The target was large ribosomal subunit protein eL30 from Candidatus Verstraetearchaeota.

Target sequence: MDISKELKIAMSTGKVEIGFKTSLKAINNKKAKLIIVASNIPEKMKSKIEAKCNNVPIYIFPGTSWELGSVCGRPHMVSTVAIIDPGESSILKIKEG

Starting antibody Fv, with heavy (HC) and light (LC) chains each numbered sequentially: VH: QVQLVQSGAEVKKPGASVKVSCKASGYTSTDSYTHWVRQAPGQGLEWMGRIRTNGDDEKYAPRLQDRVTMTRDTSTSTVYMELSSLRSEDTAVYYCARDLGSRNEGFDYWGQGTTVTVSS VL: DVVMTQSPLSLPVTLGQPASISCKSSQSLLADDGETHLNWFQQRPGQSPRRLIYEVSKRDSGVPDRFSGSGSGTDFTLKISRVEAEDVGVYYCMQGYMQVTTFGQGTRLEIK

A model of the two together, with the target as the first chain:
Amino acid sequence: MDISKELKIAMSTGKVEIGFKTSLKAINNKKAKLIIVASNIPEKMKSKIEAKCNNVPIYIFPGTSWELGSVCGRPHMVSTVAIIDPGESSILKIKEG
Amino acid sequence: QVQLVQSGAEVKKPGASVKVSCKASGYTSTDSYTHWVRQAPGQGLEWMGRIRTNGDDEKYAPRLQDRVTMTRDTSTSTVYMELSSLRSEDTAVYYCARDLGSRNEGFDYWGQGTTVTVSS
Amino acid sequence: DVVMTQSPLSLPVTLGQPASISCKSSQSLLADDGETHLNWFQQRPGQSPRRLIYEVSKRDSGVPDRFSGSGSGTDFTLKISRVEAEDVGVYYCMQGYMQVTTFGQGTRLEIK
């Protein structure tokens, strides 16, 4: 699976929160179905997500926050993304393996 | 201890290209970037771009993107910066710098600098 | 591109006295994780830059505690509580939050 491609499809056809605070809010509101984190996410931020995610799967993106930001079409670093609605993407299948 | 060792000084004519190397030693195995920053005589620091040392990712400064290419050789822990179509304004000291790519941990180690002189 | 504006550009200081350097960004540097991607560098004459401060206020290893950073949003300050002869050089702020990294113009610190 090309995670970058599926994330772009999810952003255009589904519903995705981009950023740490907005992703955490989606987790707290029980709307997140998958959490994607940059490979270099700071440990304290990752621990905060893990403490609140319940059973929502967390996938480590195979790239840095620079790369995840670029995939998300942002001019800055992005450490965290939450998938609320995969749309036409197959992104939720990444947790199967 | 981490060191970034750059290649030696270069003298070039306008229209030529220059390729500067930056070799990391004293090591880390984490995801990282090498940035290139130049400084013309008596001027400030100008960011040129970055390249991921262990992956396929690079970003160039918009002013230079048509003339700069960065490459890497992971087997030697070396990054290269090539600047083409040289002009006299490209005369500068060229630095490489390490960036771990997370939260303000960037530019913690710098190379010694490489002087590139472009003159007729 | 985020513009980083330093003042003053030239800072003559009497030995043993405090120094203060301002850096203003054209956009907020506050990331959505609550951290601010603002660093300070020192370049002594004839040397490569050296990082002094990261995340606005955190000193690098080996940096004397007379150096301190502060600020938030778009307004940042580097302070030297008591200037020593070895502090002569040019100081730069830098933002590393945006995809395009930018530096301030530099502040030249000299002893009167």

All structures and changes in binding described here were predicted by computer rather than measured.

## Round 1: LC H37Y/M98Y

LC H37, in CDR-L1, only grazed target M77, while LC M98, in CDR-L3, rested on target P75. Changing both to tyrosine ranked better than the start, and this variant became the reference, the best design so far.

LC Y37 packed against target M77, and LC Y98 covered H76 as well as P75. The broad rings probably buried more surface, although their separate contributions were unknown.

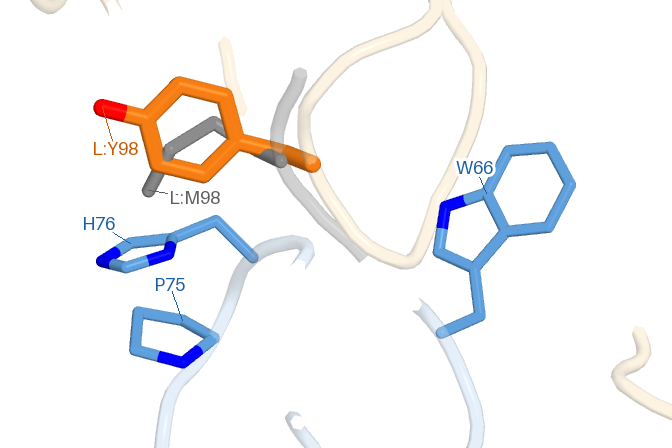
LC M98Y beside target W66, P75 and H76, with the old side chain gray, the new one orange and target residues blue. Dashes in these pictures mark polar contacts in a single prediction; the description keeps to bonds found in a majority of the models.

## Round 2: LC D32W

In CDR-L1, LC D32 lay against target G19 and F20 and hydrogen-bonded to the F20 backbone. Tryptophan here ranked lower than the reference.

The ring made only glancing contacts, the hydrogen bond disappeared, and LC D33 lost touch with target M45. This spot seemed to suit a small hydrogen-bond acceptor.

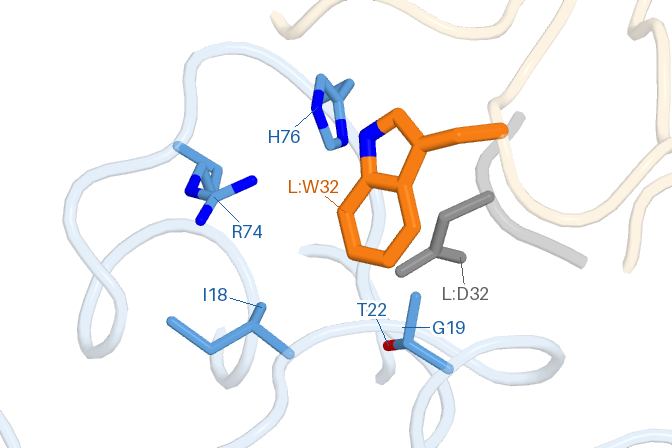
LC D32W near target I18, G19 and H76, with the old binder laid onto the new pose.

## Round 3: HC Y33T/LC Y97H

HC Y33, in CDR-H1, hydrogen-bonded to target T64 and E67 and leaned on W66. LC Y97, in CDR-L3, packed against target H76 and M77, with a hydrogen bond to H76 and a backbone-to-backbone bond to M77. The double substitution was far inferior by the score.

HC T33 kept no stable contact, and LC H97 retained only packing against target H76. Either loss could have driven the drop.

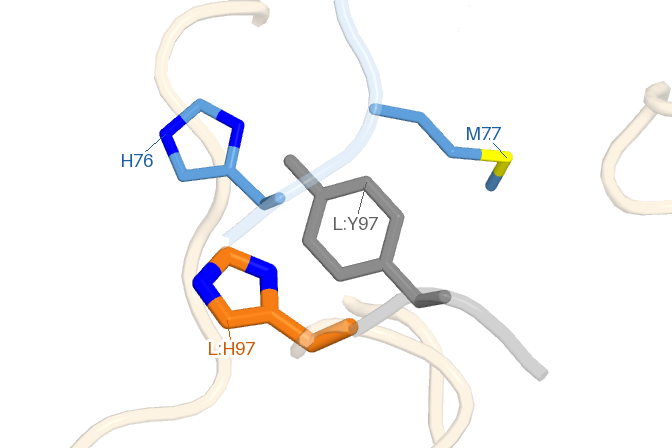
LC Y97H with target H76 and M77.

## Round 4: LC G96R

LC G96, in CDR-L3, scarcely reached target W66 and M77. Arginine was predicted to strengthen binding greatly and joined the reference.

It too only brushed those residues, although nearby LC Y98 gained a backbone hydrogen bond to target W66. Direct contacts did not explain so large a gain. Replacing a flexible glycine may have steadied the loop.

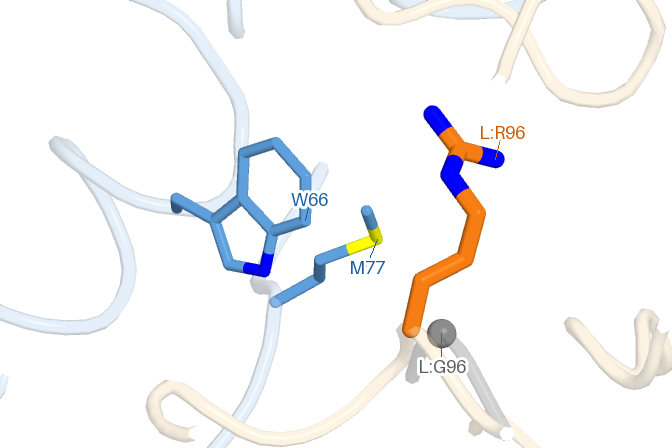
LC G96R near target W66 and M77.

## Round 5: LC D32N

LC D32 now touched target G19, F20 and K21, hydrogen-bonding to the backbones of the last two. Asparagine, its neutral counterpart, ranked worse.

Both bonds survived, but packing narrowed to target G19. A negative charge may be the better partner for backbone NH groups at the start of a helix.

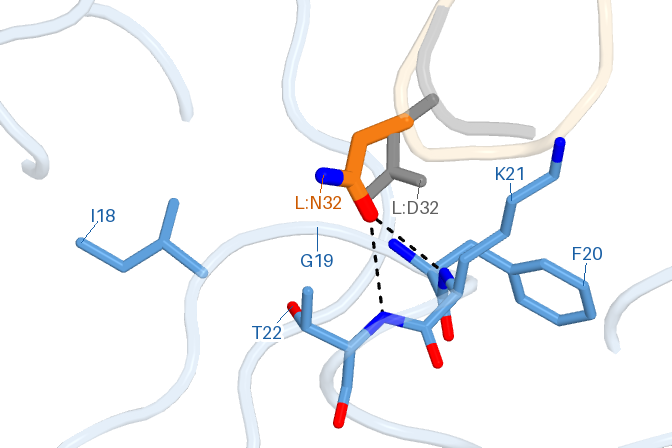
LC D32N beside target G19, F20 and K21.

## Round 6: LC D32E/Y97F

This pair lengthened the acid bonded to the target's F20 and K21 backbone and removed the hydroxyl from the tyrosine on target H76. It ranked far lower.

LC E32 barely met the target, while LC F97 kept its packing and backbone bond but lost the hydrogen bond to H76. Glutamate was probably too long, though the missing hydroxyl could also have mattered.

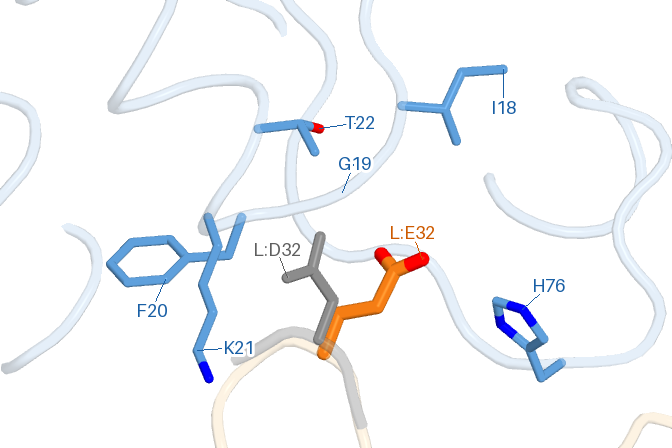
LC D32E near target G19, F20, K21 and H76.

## Round 7: LC Y97V

LC Y97, which lay across target H76 and M77, was replaced alone by valine. The predicted weakening of binding was large.

The pose shifted, leaving LC V97 with just a backbone bond to target H76, and LC D32 lost its hold on target F20. The tyrosine apparently helped position the binder beyond its own contacts.

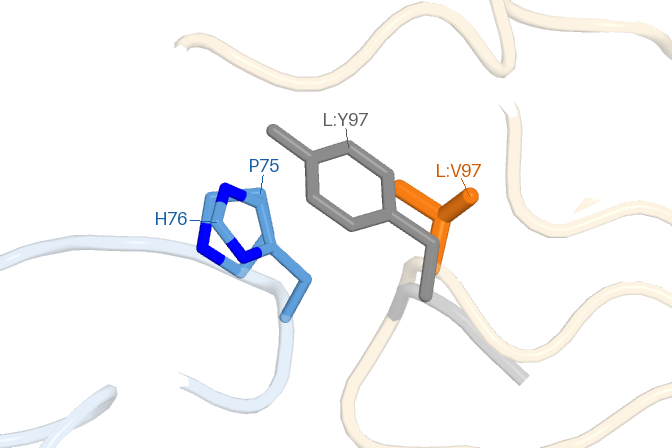
LC Y97V near target P75 and H76, with the old binder laid onto the new pose.

## Round 8: LC D33W

LC D33, in CDR-L1, held a charged group against the nonpolar target residues F20 and M45. Tryptophan was superior by the score and was carried forward.

It kept both contacts and added target P42, M77, V78 and S79. A large ring likely suited this mostly hydrophobic patch. The same substitution had ranked lower one position earlier, showing how sharply neighboring sites can differ.

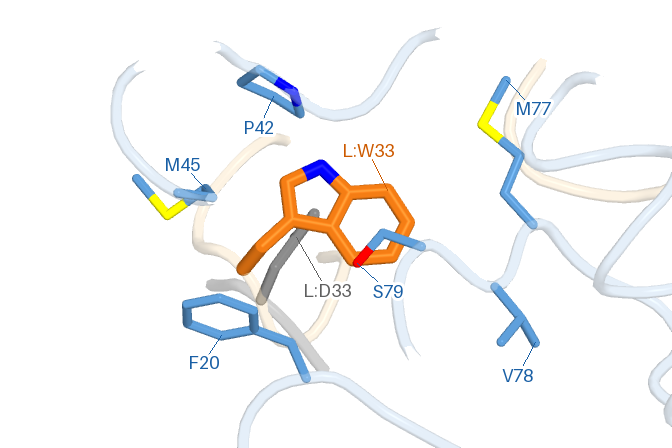
LC D33W among target F20, P42, M45, M77, V78 and S79.

## Round 9: HC D99I/LC Y97N

HC D99, in CDR-H3, rested against target W66, and LC Y97 still engaged target H76 and M77. Substituting isoleucine and asparagine, respectively, ranked far worse.

The binder could not be placed reliably, so there were no contacts to explain the result or divide it between the substitutions.

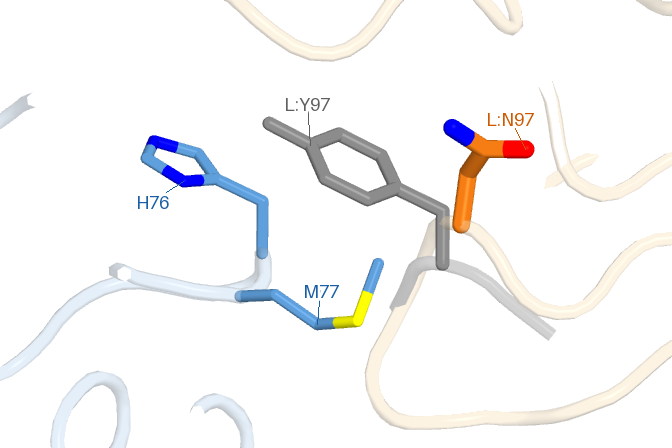
LC Y97N with target H76 and M77.

## Round 10: HC R50V/LC Q99T

HC R50, in CDR-H2, lay against target W66. LC Q99, in CDR-L3, hydrogen-bonded to the W66 backbone and met target P75 through packing and a backbone bond. The variant ranked far below the reference.

HC V50 still touched W66, but LC T99 kept only the backbone bond to P75. The pose moved, and HC Y33 lost its bond to target E67 while LC W33 left target P42. Shortening either side chain may have unsettled the wider interface.

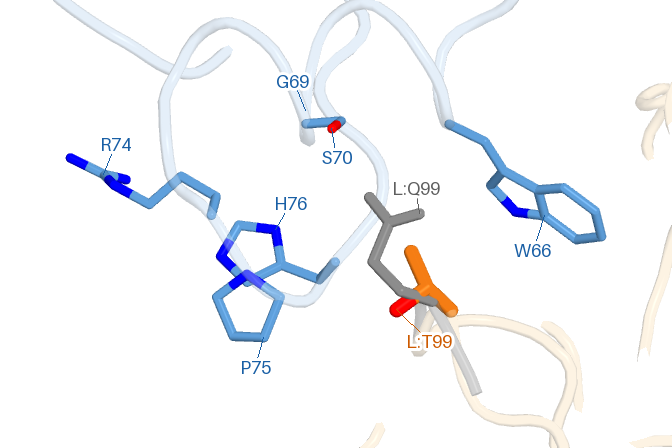
LC Q99T near target W66, S70 and P75.

## Round 11: LC Y98N

The ring of LC Y98 covered target P75 and H76, and a backbone hydrogen bond linked the residue to W66. Asparagine was predicted to weaken binding.

The bond remained but the packing vanished, suggesting that the ring's coverage of this target loop mattered.

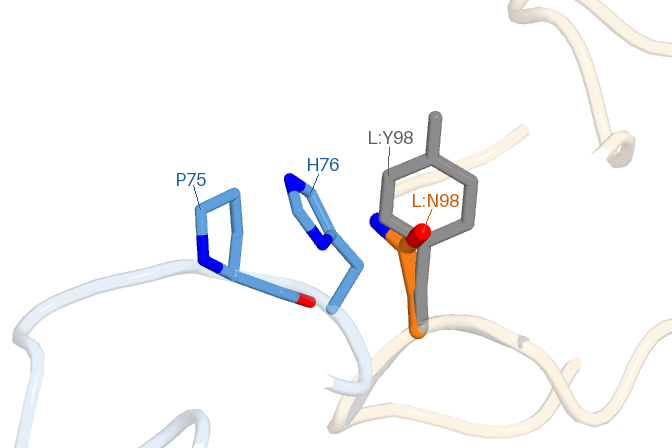
LC Y98N beside target P75 and H76.

## Round 12: LC W33Y

LC W33 spanned target F20, P42, M45 and the stretch from M77 to S79. Tyrosine proved inferior by the score.

It reached only F20 and M45, as aspartate had. Tryptophan's advantage therefore seemed to depend on its size as well as its aromatic character.

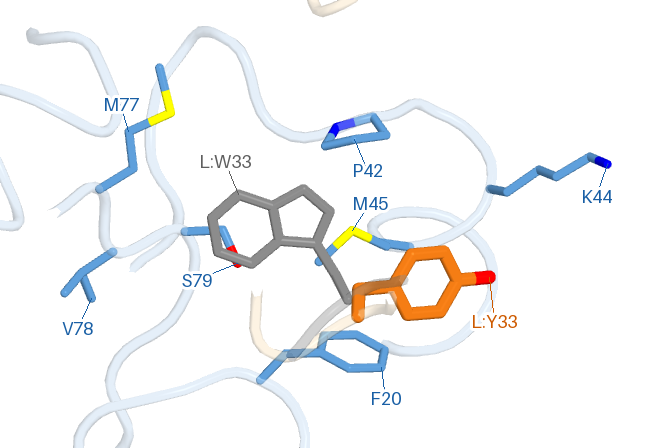
LC W33Y among target F20, P42, M45, M77, V78 and S79.

## Round 13: LC Q99I

LC Q99, bonded to the backbones of target W66 and P75, was changed to isoleucine. The ranking hardly moved, and the reference kept glutamine.

LC I99 lost the W66 bond, preserved the P75 contacts and added packing on target S70 and H76. The extra packing, which threonine had not supplied, plausibly offset the lost bond.

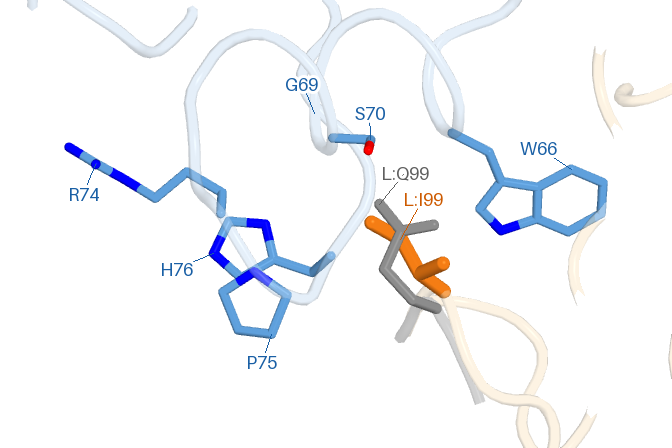
LC Q99I near target W66, S70, P75 and H76.

## Round 14: LC Y97N

Asparagine again replaced the tyrosine on target H76 and M77, this time alone. It ranked far worse.

Only its backbone bond to M77 remained. LC D32 also lost its bond to target K21, and LC W33 its contact with target V78. As with valine, the disruption reached CDR-L1, supporting an anchoring role for LC Y97.

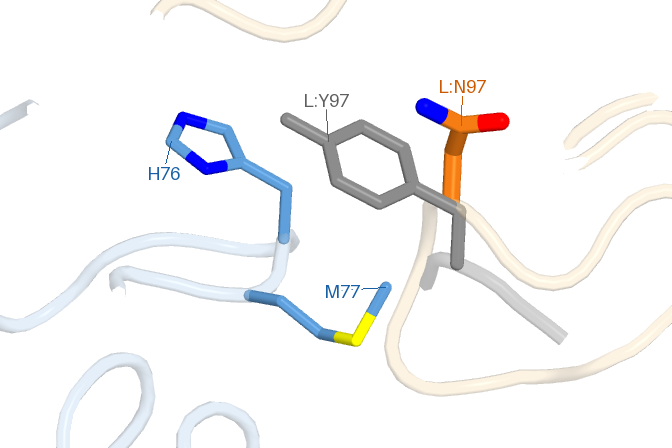
LC Y97N beside target H76 and M77.

## Round 15: HC R52K/LC Y37F

HC R52, in CDR-H2, formed a salt bridge with target E67, and LC Y37 sat against target M77. The pair of substitutions scored about level with the reference and was not kept.

Lysine preserved the bridge and phenylalanine the packing, while HC D31 picked up target S39 and T64. A positive charge and an aromatic ring, respectively, appeared sufficient.

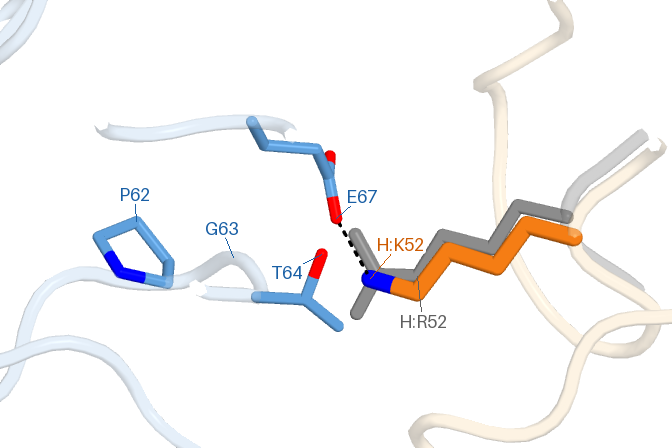
HC R52K near target T64 and E67.

## Round 16: HC D31S

In the reference, HC D31 of CDR-H1 had no lasting target contact. Serine left predicted binding essentially unchanged and was not adopted.

It merely skimmed target S39, N40 and T64, as might be expected of a peripheral position.

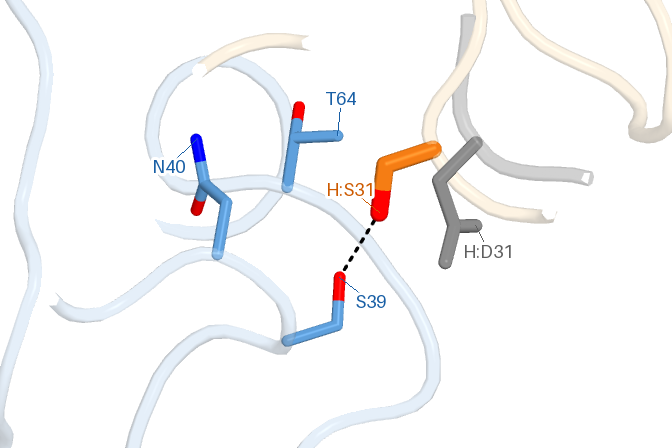
HC D31S near target S39, N40 and T64.

## Round 17: LC R96F

LC R96 made only faint contact with target W66 and M77. Phenylalanine ranked about the same, so arginine stayed.

The ring packed against W66. Since such different side chains did equally well, the earlier gain probably owed more to replacing glycine than to adding charge.

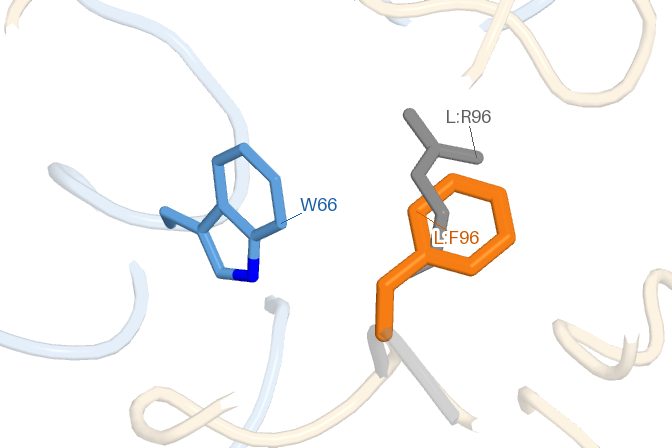
LC R96F beside target W66.

## The final design

The best design was the reference set in round 8. It carried LC D33W/H37Y/G96R/M98Y with an unchanged HC and ranked far higher than the start.

Final sequence: VH: QVQLVQSGAEVKKPGASVKVSCKASGYTSTDSYTHWVRQAPGQGLEWMGRIRTNGDDEKYAPRLQDRVTMTRDTSTSTVYMELSSLRSEDTAVYYCARDLGSRNEGFDYWGQGTTVTVSS VL: DVVMTQSPLSLPVTLGQPASISCKSSQSLLADWGETYLNWFQQRPGQSPRRLIYEVSKRDSGVPDRFSGSGSGTDFTLKISRVEAEDVGVYYCMQRYYQVTTFGQGTRLEIK

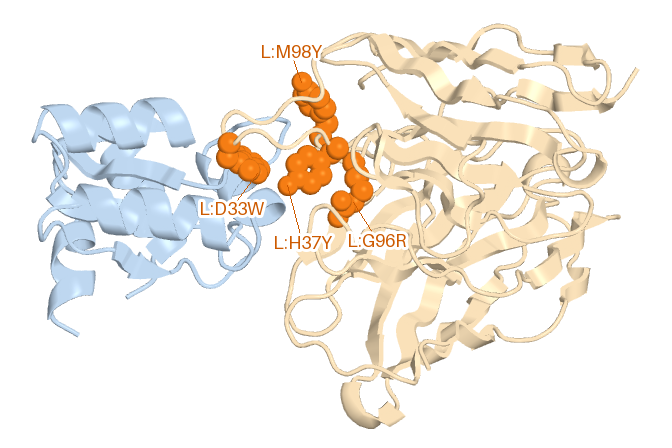
The final complex, with the target pale blue, the binder pale orange and side chains that differ from the start as orange spheres.

## What the predictions favored

The predictions favored aromatic coverage of the target's P75 to S79 loop and the adjoining hydrophobic patch. That meant tyrosine at LC 97 against H76 and M77, tryptophan at LC 33 reaching F20, P42 and M45, and tyrosine at LC 98 over P75 and H76. LC 32 did best as a short aspartate bonded to the target's F20 and K21 backbone. Across the interface, HC Y33, R50 and D99 surrounded target W66, and a positive HC 52 paired with target E67, though none of these was tested alone.

There was latitude for arginine or phenylalanine at LC 96, glutamine or isoleucine at LC 99, aspartate or serine at HC 31, and apparently tyrosine or phenylalanine at LC 37. The predictions argued against glycine at LC 96, smaller side chains at LC 33 or LC 98, and a neutral or larger residue at LC 32. Most consistently, they argued against giving up LC Y97, since every variant lacking it ranked far lower.